# Substitutions in a minibinder against UPF0225 protein A9404_11285

The target is the bacterial UPF0225 protein A9404_11285.

Target sequence: MAESLCPCGSGKAYAACCGRFIDAGALPETAEQLMRSRYTAFTQAHAPYLLDTWHERTRPAQLDLDEGEPVKWLGLRIDKVAAGGAADTHGEVCFLARWRVGGGKAQRLQECSRFERVDGRWFYVDGDIGA

Starting binder sequence: MSEVERRLKERMRELLEEYGIELSDSQFYDVLHGMRVHLIMQMGLSFNSEKFLDFLENGKDPRKKRKFKKIMLYTLFQNGYIDHFSDDDDQ

The two are predicted to dock like this:
């Protein structure tokens, strides 16, 4: 049963990690699980999952992932988790994501993302870059 | 390169010029693609889209403009193309 490792860097197989949420329809129980799954969905250009997990207050009307030069994802590291547990309604996840486009320089995204739980579901709200 | 992409690059260079920032072609490429994830995740603006171009040319929402400015300046700083980045609003 050889399975690809999850892009989120958890060390688990994709199907046992973010695939539970993206493909199998389970709901993330924590803000960290949601954050990891959104990173993975971005590596898949999975706009429907990204929009469905975006808080209504901040969700764009549409998300057209372009067909520009492919993004090569280099990894995700979770730096801090504040609240966002199974019993919480708010959470914050700080992370570093890395990528490269074409032959370009490796790029970094450092962000502390905010999450809210609405009717039992976690949603991405917004985040602070450089935190 | 599409017409949308060419106009977008033109507008981005004009904007950087307003901040006194001049980049080589490869530095400019790094900044545009470094902003890509931020633009999608925080503003819902797909890279090289008509929606992004429209925002650059016609956007009036001050909160979105401030967020865009912050994303741009952060990306410049992370790539070493400016020496300082602040969370403060410099109005």

Nothing here is measured: every structure and every effect on binding is a model's prediction.

## G34F, Y74M and Q78Y

Due to G34F, Y74M and Q78Y in the binder, the predicted interaction is undermined. Y74, in binder helix 4, hydrogen-bonds to the backbone of target Q110 and rests against I129 and G130. Methionine lacks the hydroxyl and keeps only I129. The new F34 and Y78 meet target Q107 and R108 respectively, apparently without compensating. The starting design remains the parent, the best design so far, from which each variant is made.

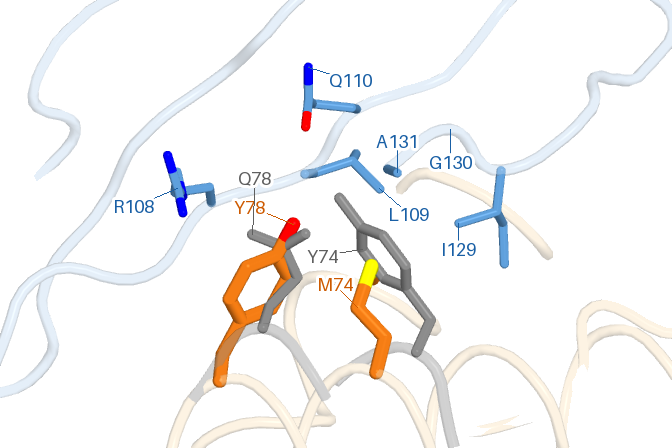
Y74M and Q78Y near target R108, Q110, I129 and G130, with old side chains gray, new ones orange and target residues blue. Only one of the repeated predictions is pictured each time, with dashes for its possible hydrogen bonds; the text counts only contacts that most of the models share.

## D30V and V37M

When it comes to D30V and V37M, both in helix 2, modelled binding stays about where it was. V30 gives up the aspartate's contacts with target K105 and Q107, while M37 keeps target F42, W73 and W99 but loses L109. Nonpolar contact with those rings may matter more than what is lost. The parent is kept.

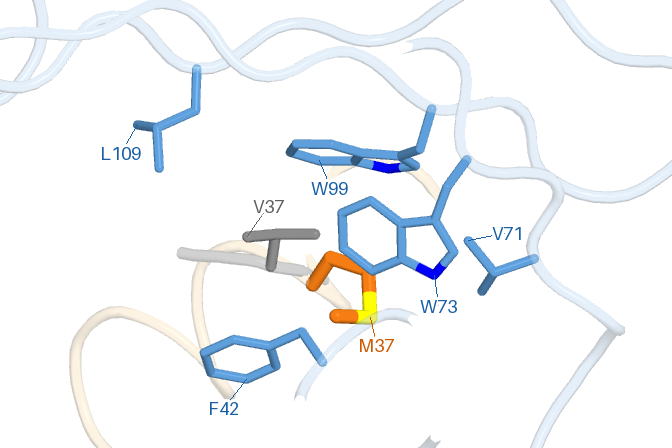
V37M among target F42, V71, W73, W99 and L109.

## H38N and F52Q

Against the target, the H38N/F52Q variant is predicted to perform far better than the parent. In helix 2, N38 retains histidine's contact with target L109 and releases I129. Nearby, binder V37 gains target V71 and binder M41 gains target W73, so the smaller residue may let the helix seat better. Position 52, in helix 3, has no lasting target contact either way, though an indirect contribution cannot be excluded. This variant becomes the parent.

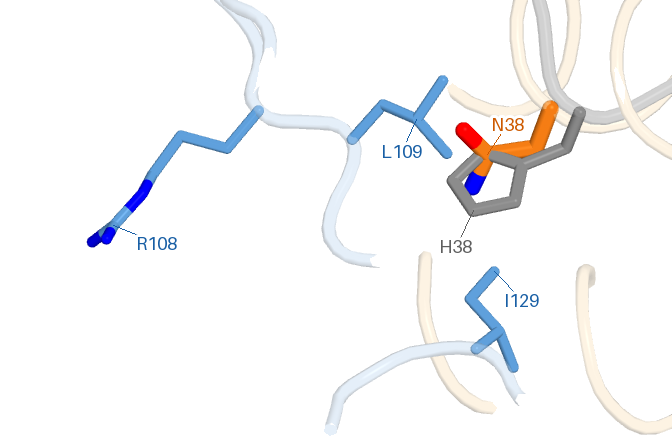
H38N beside target R108, L109 and I129.

## K67S, K70L and N79Y

Should K67S, K70L and N79Y be made in helix 4, recognition of the target is expected to deteriorate sharply. Serine loses the hydrogen bond from the long lysine to the backbone of target G127, and position 70 still only grazes target I129. Y79 gains target W99 and Q107, but binder K51 loses its salt bridge to target D64. The lost polar links may outweigh the added aromatic contact.

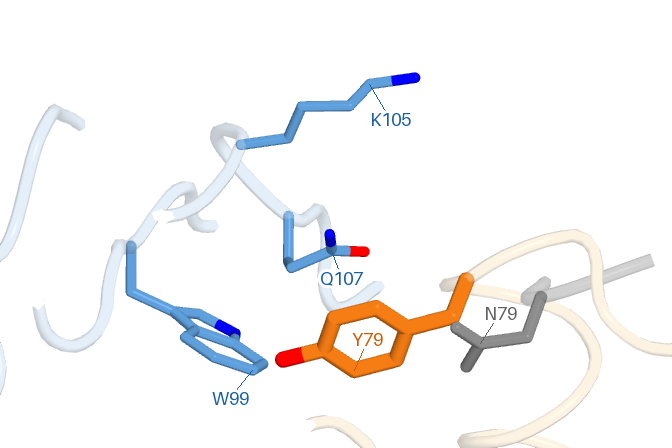
N79Y beside target W99, K105 and Q107.

## V37P and I40G

For V37P and I40G, the computed binding verdict is unfavorable. P37 still meets target V71, W73 and W99, but G40 has no side chain to replace isoleucine against target F42. Proline and glycine are also poor helix formers, so they may unsettle helix 2, where binder R36 loses its hydrogen bonds to the target backbone.

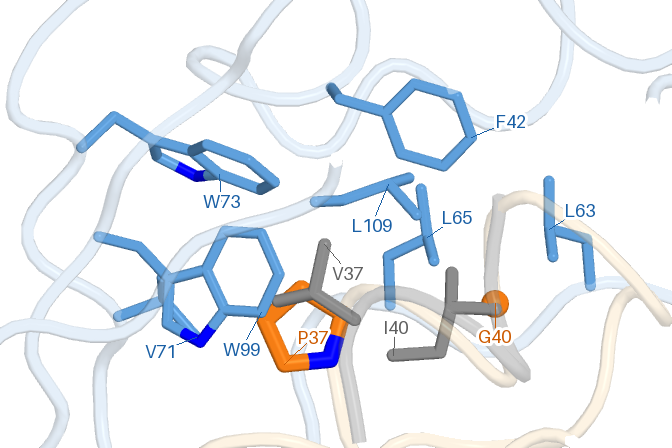
V37P and I40G near target F42, V71, W73 and W99.

## Q42Y, K51Q and K70L

Following Q42Y, K51Q and K70L, the modelled complex shows impaired binding. In helix 2, Y42 keeps target E111 and I129 and hydrogen-bonds to the G127 backbone, while binder K67 loses its own bond there. L70 settles against target I129, but neutral Q51, in helix 3, forfeits salt bridges to target D64 and E67. The extra packing may not repay the lost charge pairing.

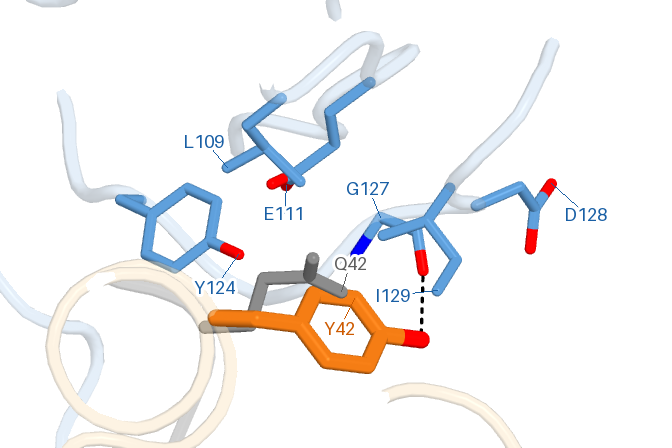
Q42Y near target E111, G127 and I129.

## G44Y, F47D and F85V

Due to the loop substitutions G44Y, F47D and F85V, the predicted interaction is severely undermined. The binder cannot be placed reliably, so only the parent's contacts offer clues. Tyrosine may crowd target W54 and P60, aspartate would bring a like charge toward target E67, and valine removes a ring that lies on target I129.

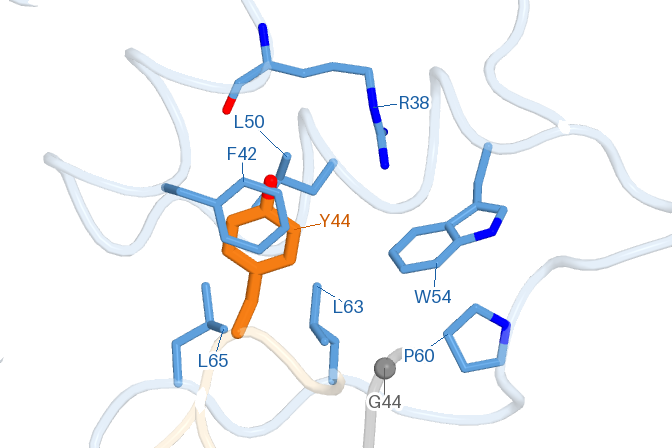
G44Y, overlaid on the parent's pose, near target F42, W54, P60 and L63.

## N38Y and G44W

When it comes to N38Y and G44W, predicted binding gets worse. Y38 extends beyond target L109 to W99, R108 and I129 and adds backbone hydrogen bonds, while W44 lies against target W54 and P60. Yet binder V37 loses target V71, and binder M41 loses target W73. The large rings may make their contacts at the expense of the whole helix's fit.

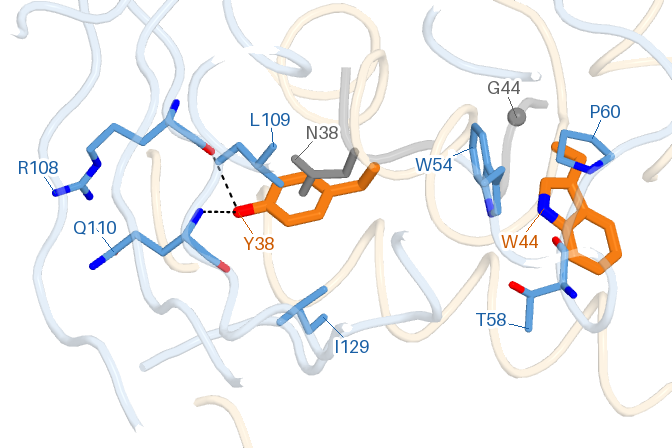
N38Y and G44W with target W54, P60, R108, L109, Q110 and I129.

## R36N, M41I and G44I

Against the target, the R36N/M41I/G44I variant is predicted to perform far worse than the parent. R36, in helix 2, hydrogen-bonds to the backbone of target E67 and E69 and lies along G68 and V71; the short asparagine holds none of these. Branched I41 keeps target F42 and L109 but loses W73, and I44 finds no stable partner. Reduced reach at 36 and 41 is a plausible cause.

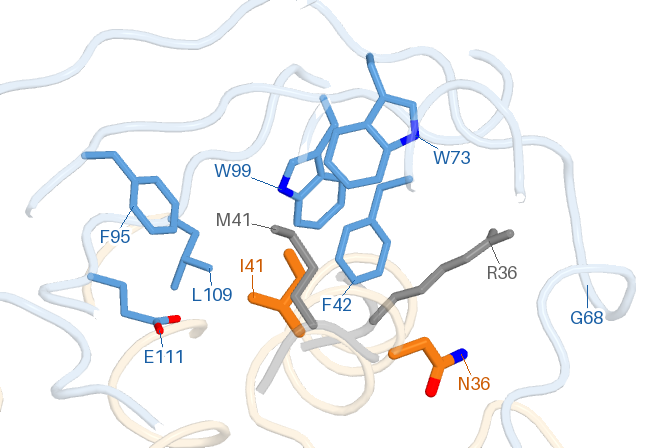
M41I and R36N near target F42, G68, W73 and L109.

## R36Y and D87P

Should R36Y and D87P be made, recognition is expected to deteriorate. Y36 keeps target V71 and the E69 backbone bond and adds V101, but loses E67 and G68. One hydroxyl probably cannot replace arginine's several hydrogen-bond donors. Binder loop position 87 only brushes the target before and after, though proline could alter that loop's shape.

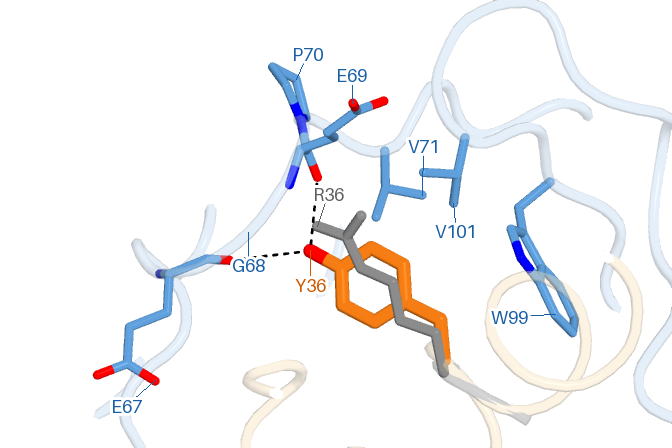
R36Y beside target E67, G68, E69, V71 and V101.

## R36M, I40L and S46H

For R36M, I40L and S46H, the predicted binding verdict is unfavorable. M36 lies against target V71, W99 and V101 but cannot donate arginine's hydrogen bonds. L40 keeps target F42 and adds L65, and loop residue H46 engages target D64, L65 and E67, where serine bonds only to E67. These gains seem insufficient to replace the arginine.

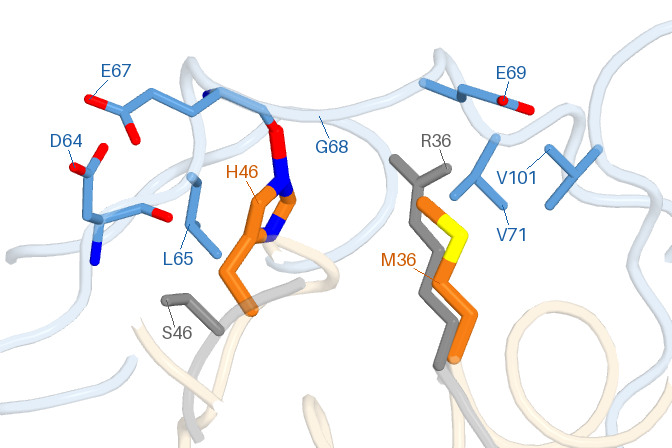
R36M and S46H near target D64, L65, E67, E69 and V71.

## F47I, F85W and D87G

Following F47I, F85W and D87G, the complex shows impaired binding in the model. Binder F85 rests on target I129, whereas the larger W85 only skims I129 and G130. I47 and G87 lose contacts that are already faint. A poorer fit at 85, or a loop loosened by glycine, could be responsible.

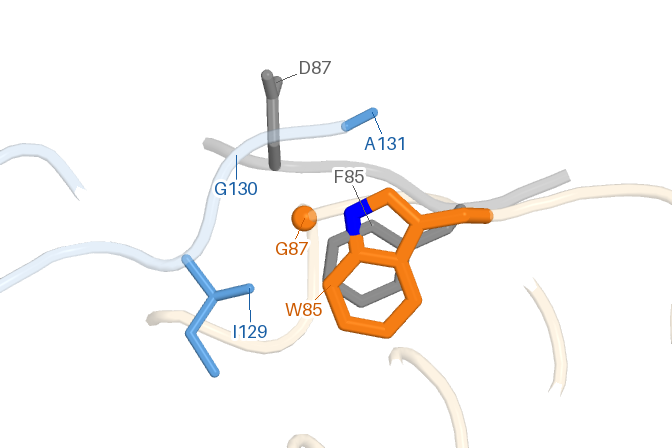
D87G and F85W near target I129, G130 and A131.

## R36N, I40V and F47W

Due to R36N, I40V and F47W, the computed interaction is undermined. Asparagine again drops arginine's hold on the target loop at E67 to E69, and the shorter V40 scarcely reaches target F42. W47 gains target L65 and V71, apparently too little to offset two shortened side chains in helix 2.

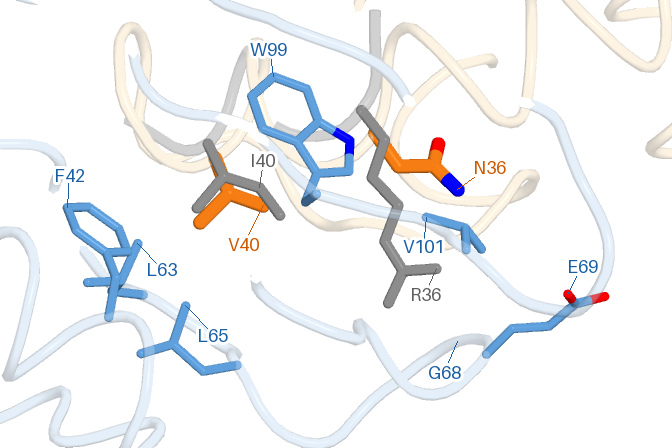
R36N and I40V near target F42, L63, L65, G68 and E69.

## R36H and D89R

When it comes to R36H and D89R, modelled binding gets worse. H36 meets target V71, W99 and V101 without arginine's backbone bonds. In the binder's tail, D89R removes a negative charge near target D128 but forms no lasting contact. Any relief from repulsion seems smaller than the cost at 36.

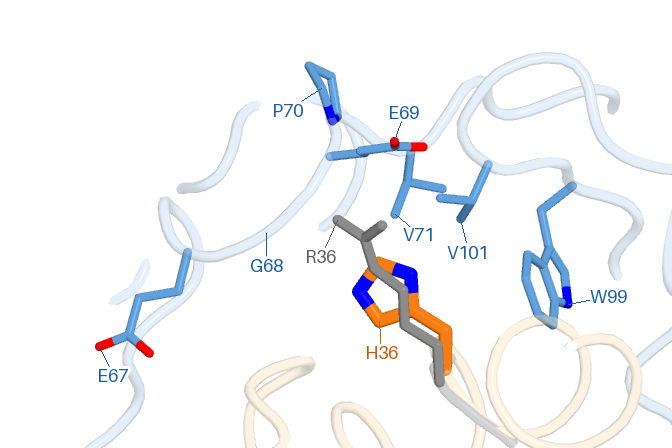
R36H beside target E67, E69, V71, W99 and V101.

## H33E, N38I and F47S

Against the target, the H33E/N38I/F47S variant is predicted to perform better than the parent. I38 keeps target L109 and adds W99, a nonpolar pair suited to a compact aliphatic side chain. Binder Q42 also gains a hydrogen bond to target E111, and binder Y74 gains target L109. Position 33 in helix 2 remains peripheral, and S47 has no steady partner. The contacts point toward I38, but its contribution is not isolated. All three substitutions pass into the new parent.

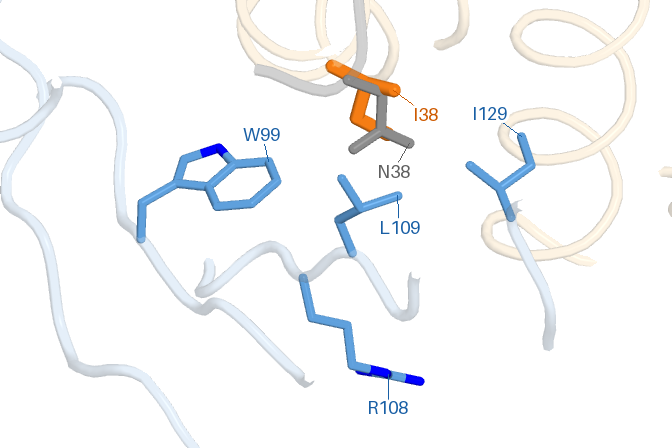
N38I beside target W99, R108, L109 and I129.

## I38L, M43E and Y74S

Should I38L, M43E and Y74S be made, recognition is expected to deteriorate. L38 preserves contact with target W99 and L109, and position 43 in helix 2 stays at the fringe of target W54 and P60. The likeliest cost is at 74, where serine loses both the ring's packing against target L109, I129 and G130 and the bond to the Q110 backbone.

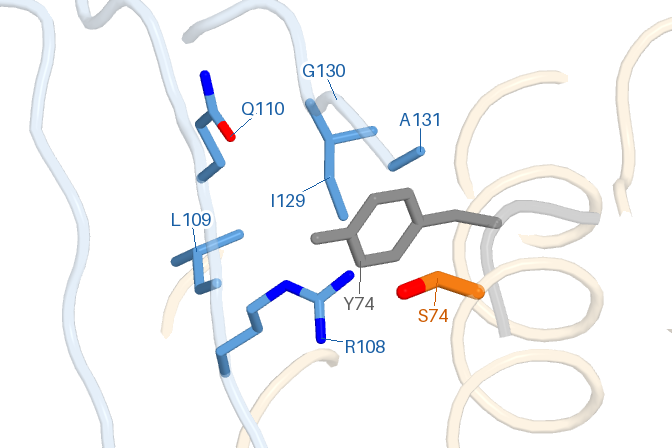
Y74S near target L109, Q110, I129 and G130.

## M41W and M43Y

For M41W and M43Y, the computed binding verdict is strongly unfavorable. W41 retains target F42, W73 and L109, adds M35, Y39 and F95, and hydrogen-bonds to E111, while binder Y43 remains marginal. These contacts alone do not explain the decline. The rigid indole may overfill the pocket, which would fit binder Q42 losing target I129 and binder K67 losing target G127.

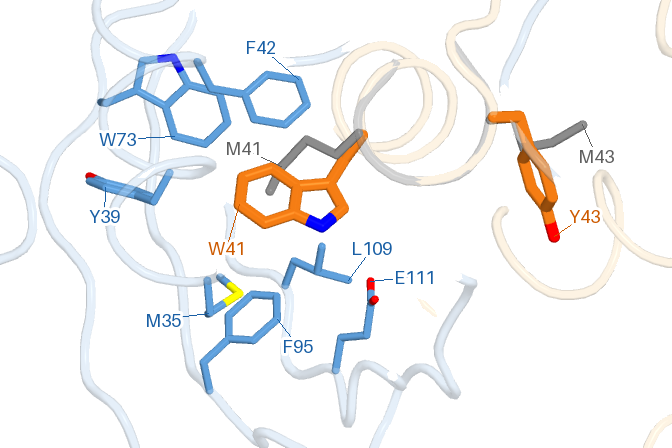
M41W and M43Y with target M35, Y39, F42, W73, F95, L109 and E111.

## K51R and F85W

Following K51R and F85W, the complex is predicted to show impaired binding. R51 keeps the salt bridge to target D64 and adds a hydrogen bond to Q62. W85 keeps target I129 but loses G130, and binder D87 no longer rests on target D128 and I129. Both variants containing W85 fare worse, suggesting that phenylalanine fits this spot better.

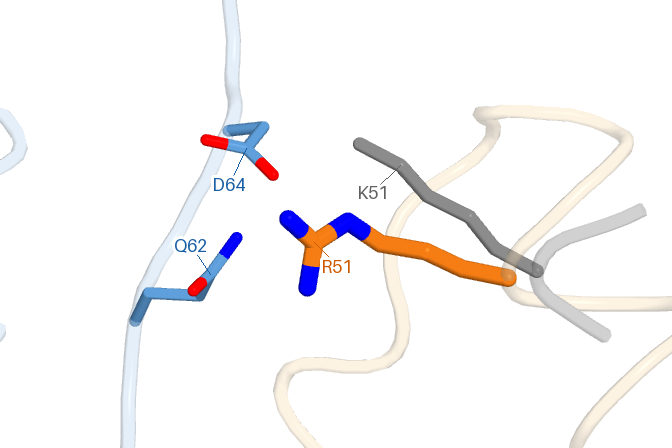
K51R beside target Q62 and D64.

## K67N and D87V

Due to K67N and D87V, the predicted interaction is undermined. N67 loses the bond to the backbone of target G127. V87 removes a like charge near target D128, but also the aspartate's packing against D128 and I129. The binder shifts, and its R36, V37 and K51 lose contacts with target E69, V71 and D64 respectively, so the replaced residues may help position it. The parent is kept.

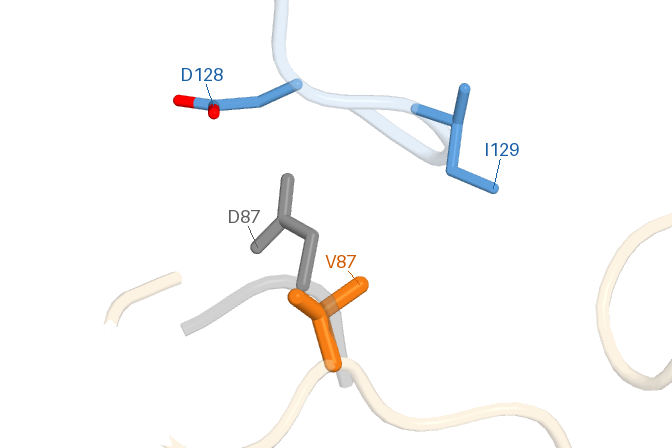
D87V beside target D128 and I129.

## The design with H33E, H38I, F47S and F52Q

The best design comes from H38N/F52Q followed by H33E/N38I/F47S. It is predicted to bind far better than the start, and its interface is modelled with confidence.

Final binder sequence: MSEVERRLKERMRELLEEYGIELSDSQFYDVLEGMRVILIMQMGLSSNSEKQLDFLENGKDPRKKRKFKKIMLYTLFQNGYIDHFSDDDDQ

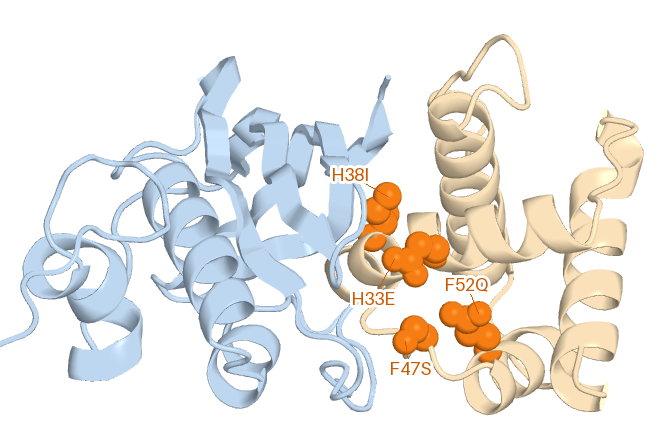
The final complex, with the target pale blue, the binder pale orange and side chains that differ from the start as orange spheres.

## What the target wants from a binder

Every variant combines substitutions, so preferences at single positions are inferred. The predictions favor moderately sized nonpolar side chains on binder helix 2: V37 against target V71, W73 and W99, I38 against target W99 and L109, and flexible M41 against target F42, W73 and L109. Methionine appears tolerable at 37.

Around this core they favor polar side chains with reach. Binder R36, K67 and Y74 bond to the target backbone at E69, G127 and Q110 respectively, binder Q42 bonds to target E111, and positive K51 pairs with target D64. Binder I71, Y74 and F85 supply nonpolar cover for target I129, and binder D87 appears worth keeping despite its acidic neighbor on the target.

The predictions disfavor variants that replace R36, K67 or Y74, put proline and glycine into helix 2, enlarge G44, or introduce tyrosine at 38 or tryptophan at 41 or 85. They favor side chains that fit the hydrophobic surface while preserving the surrounding hydrogen bonds over those that merely touch more of the target.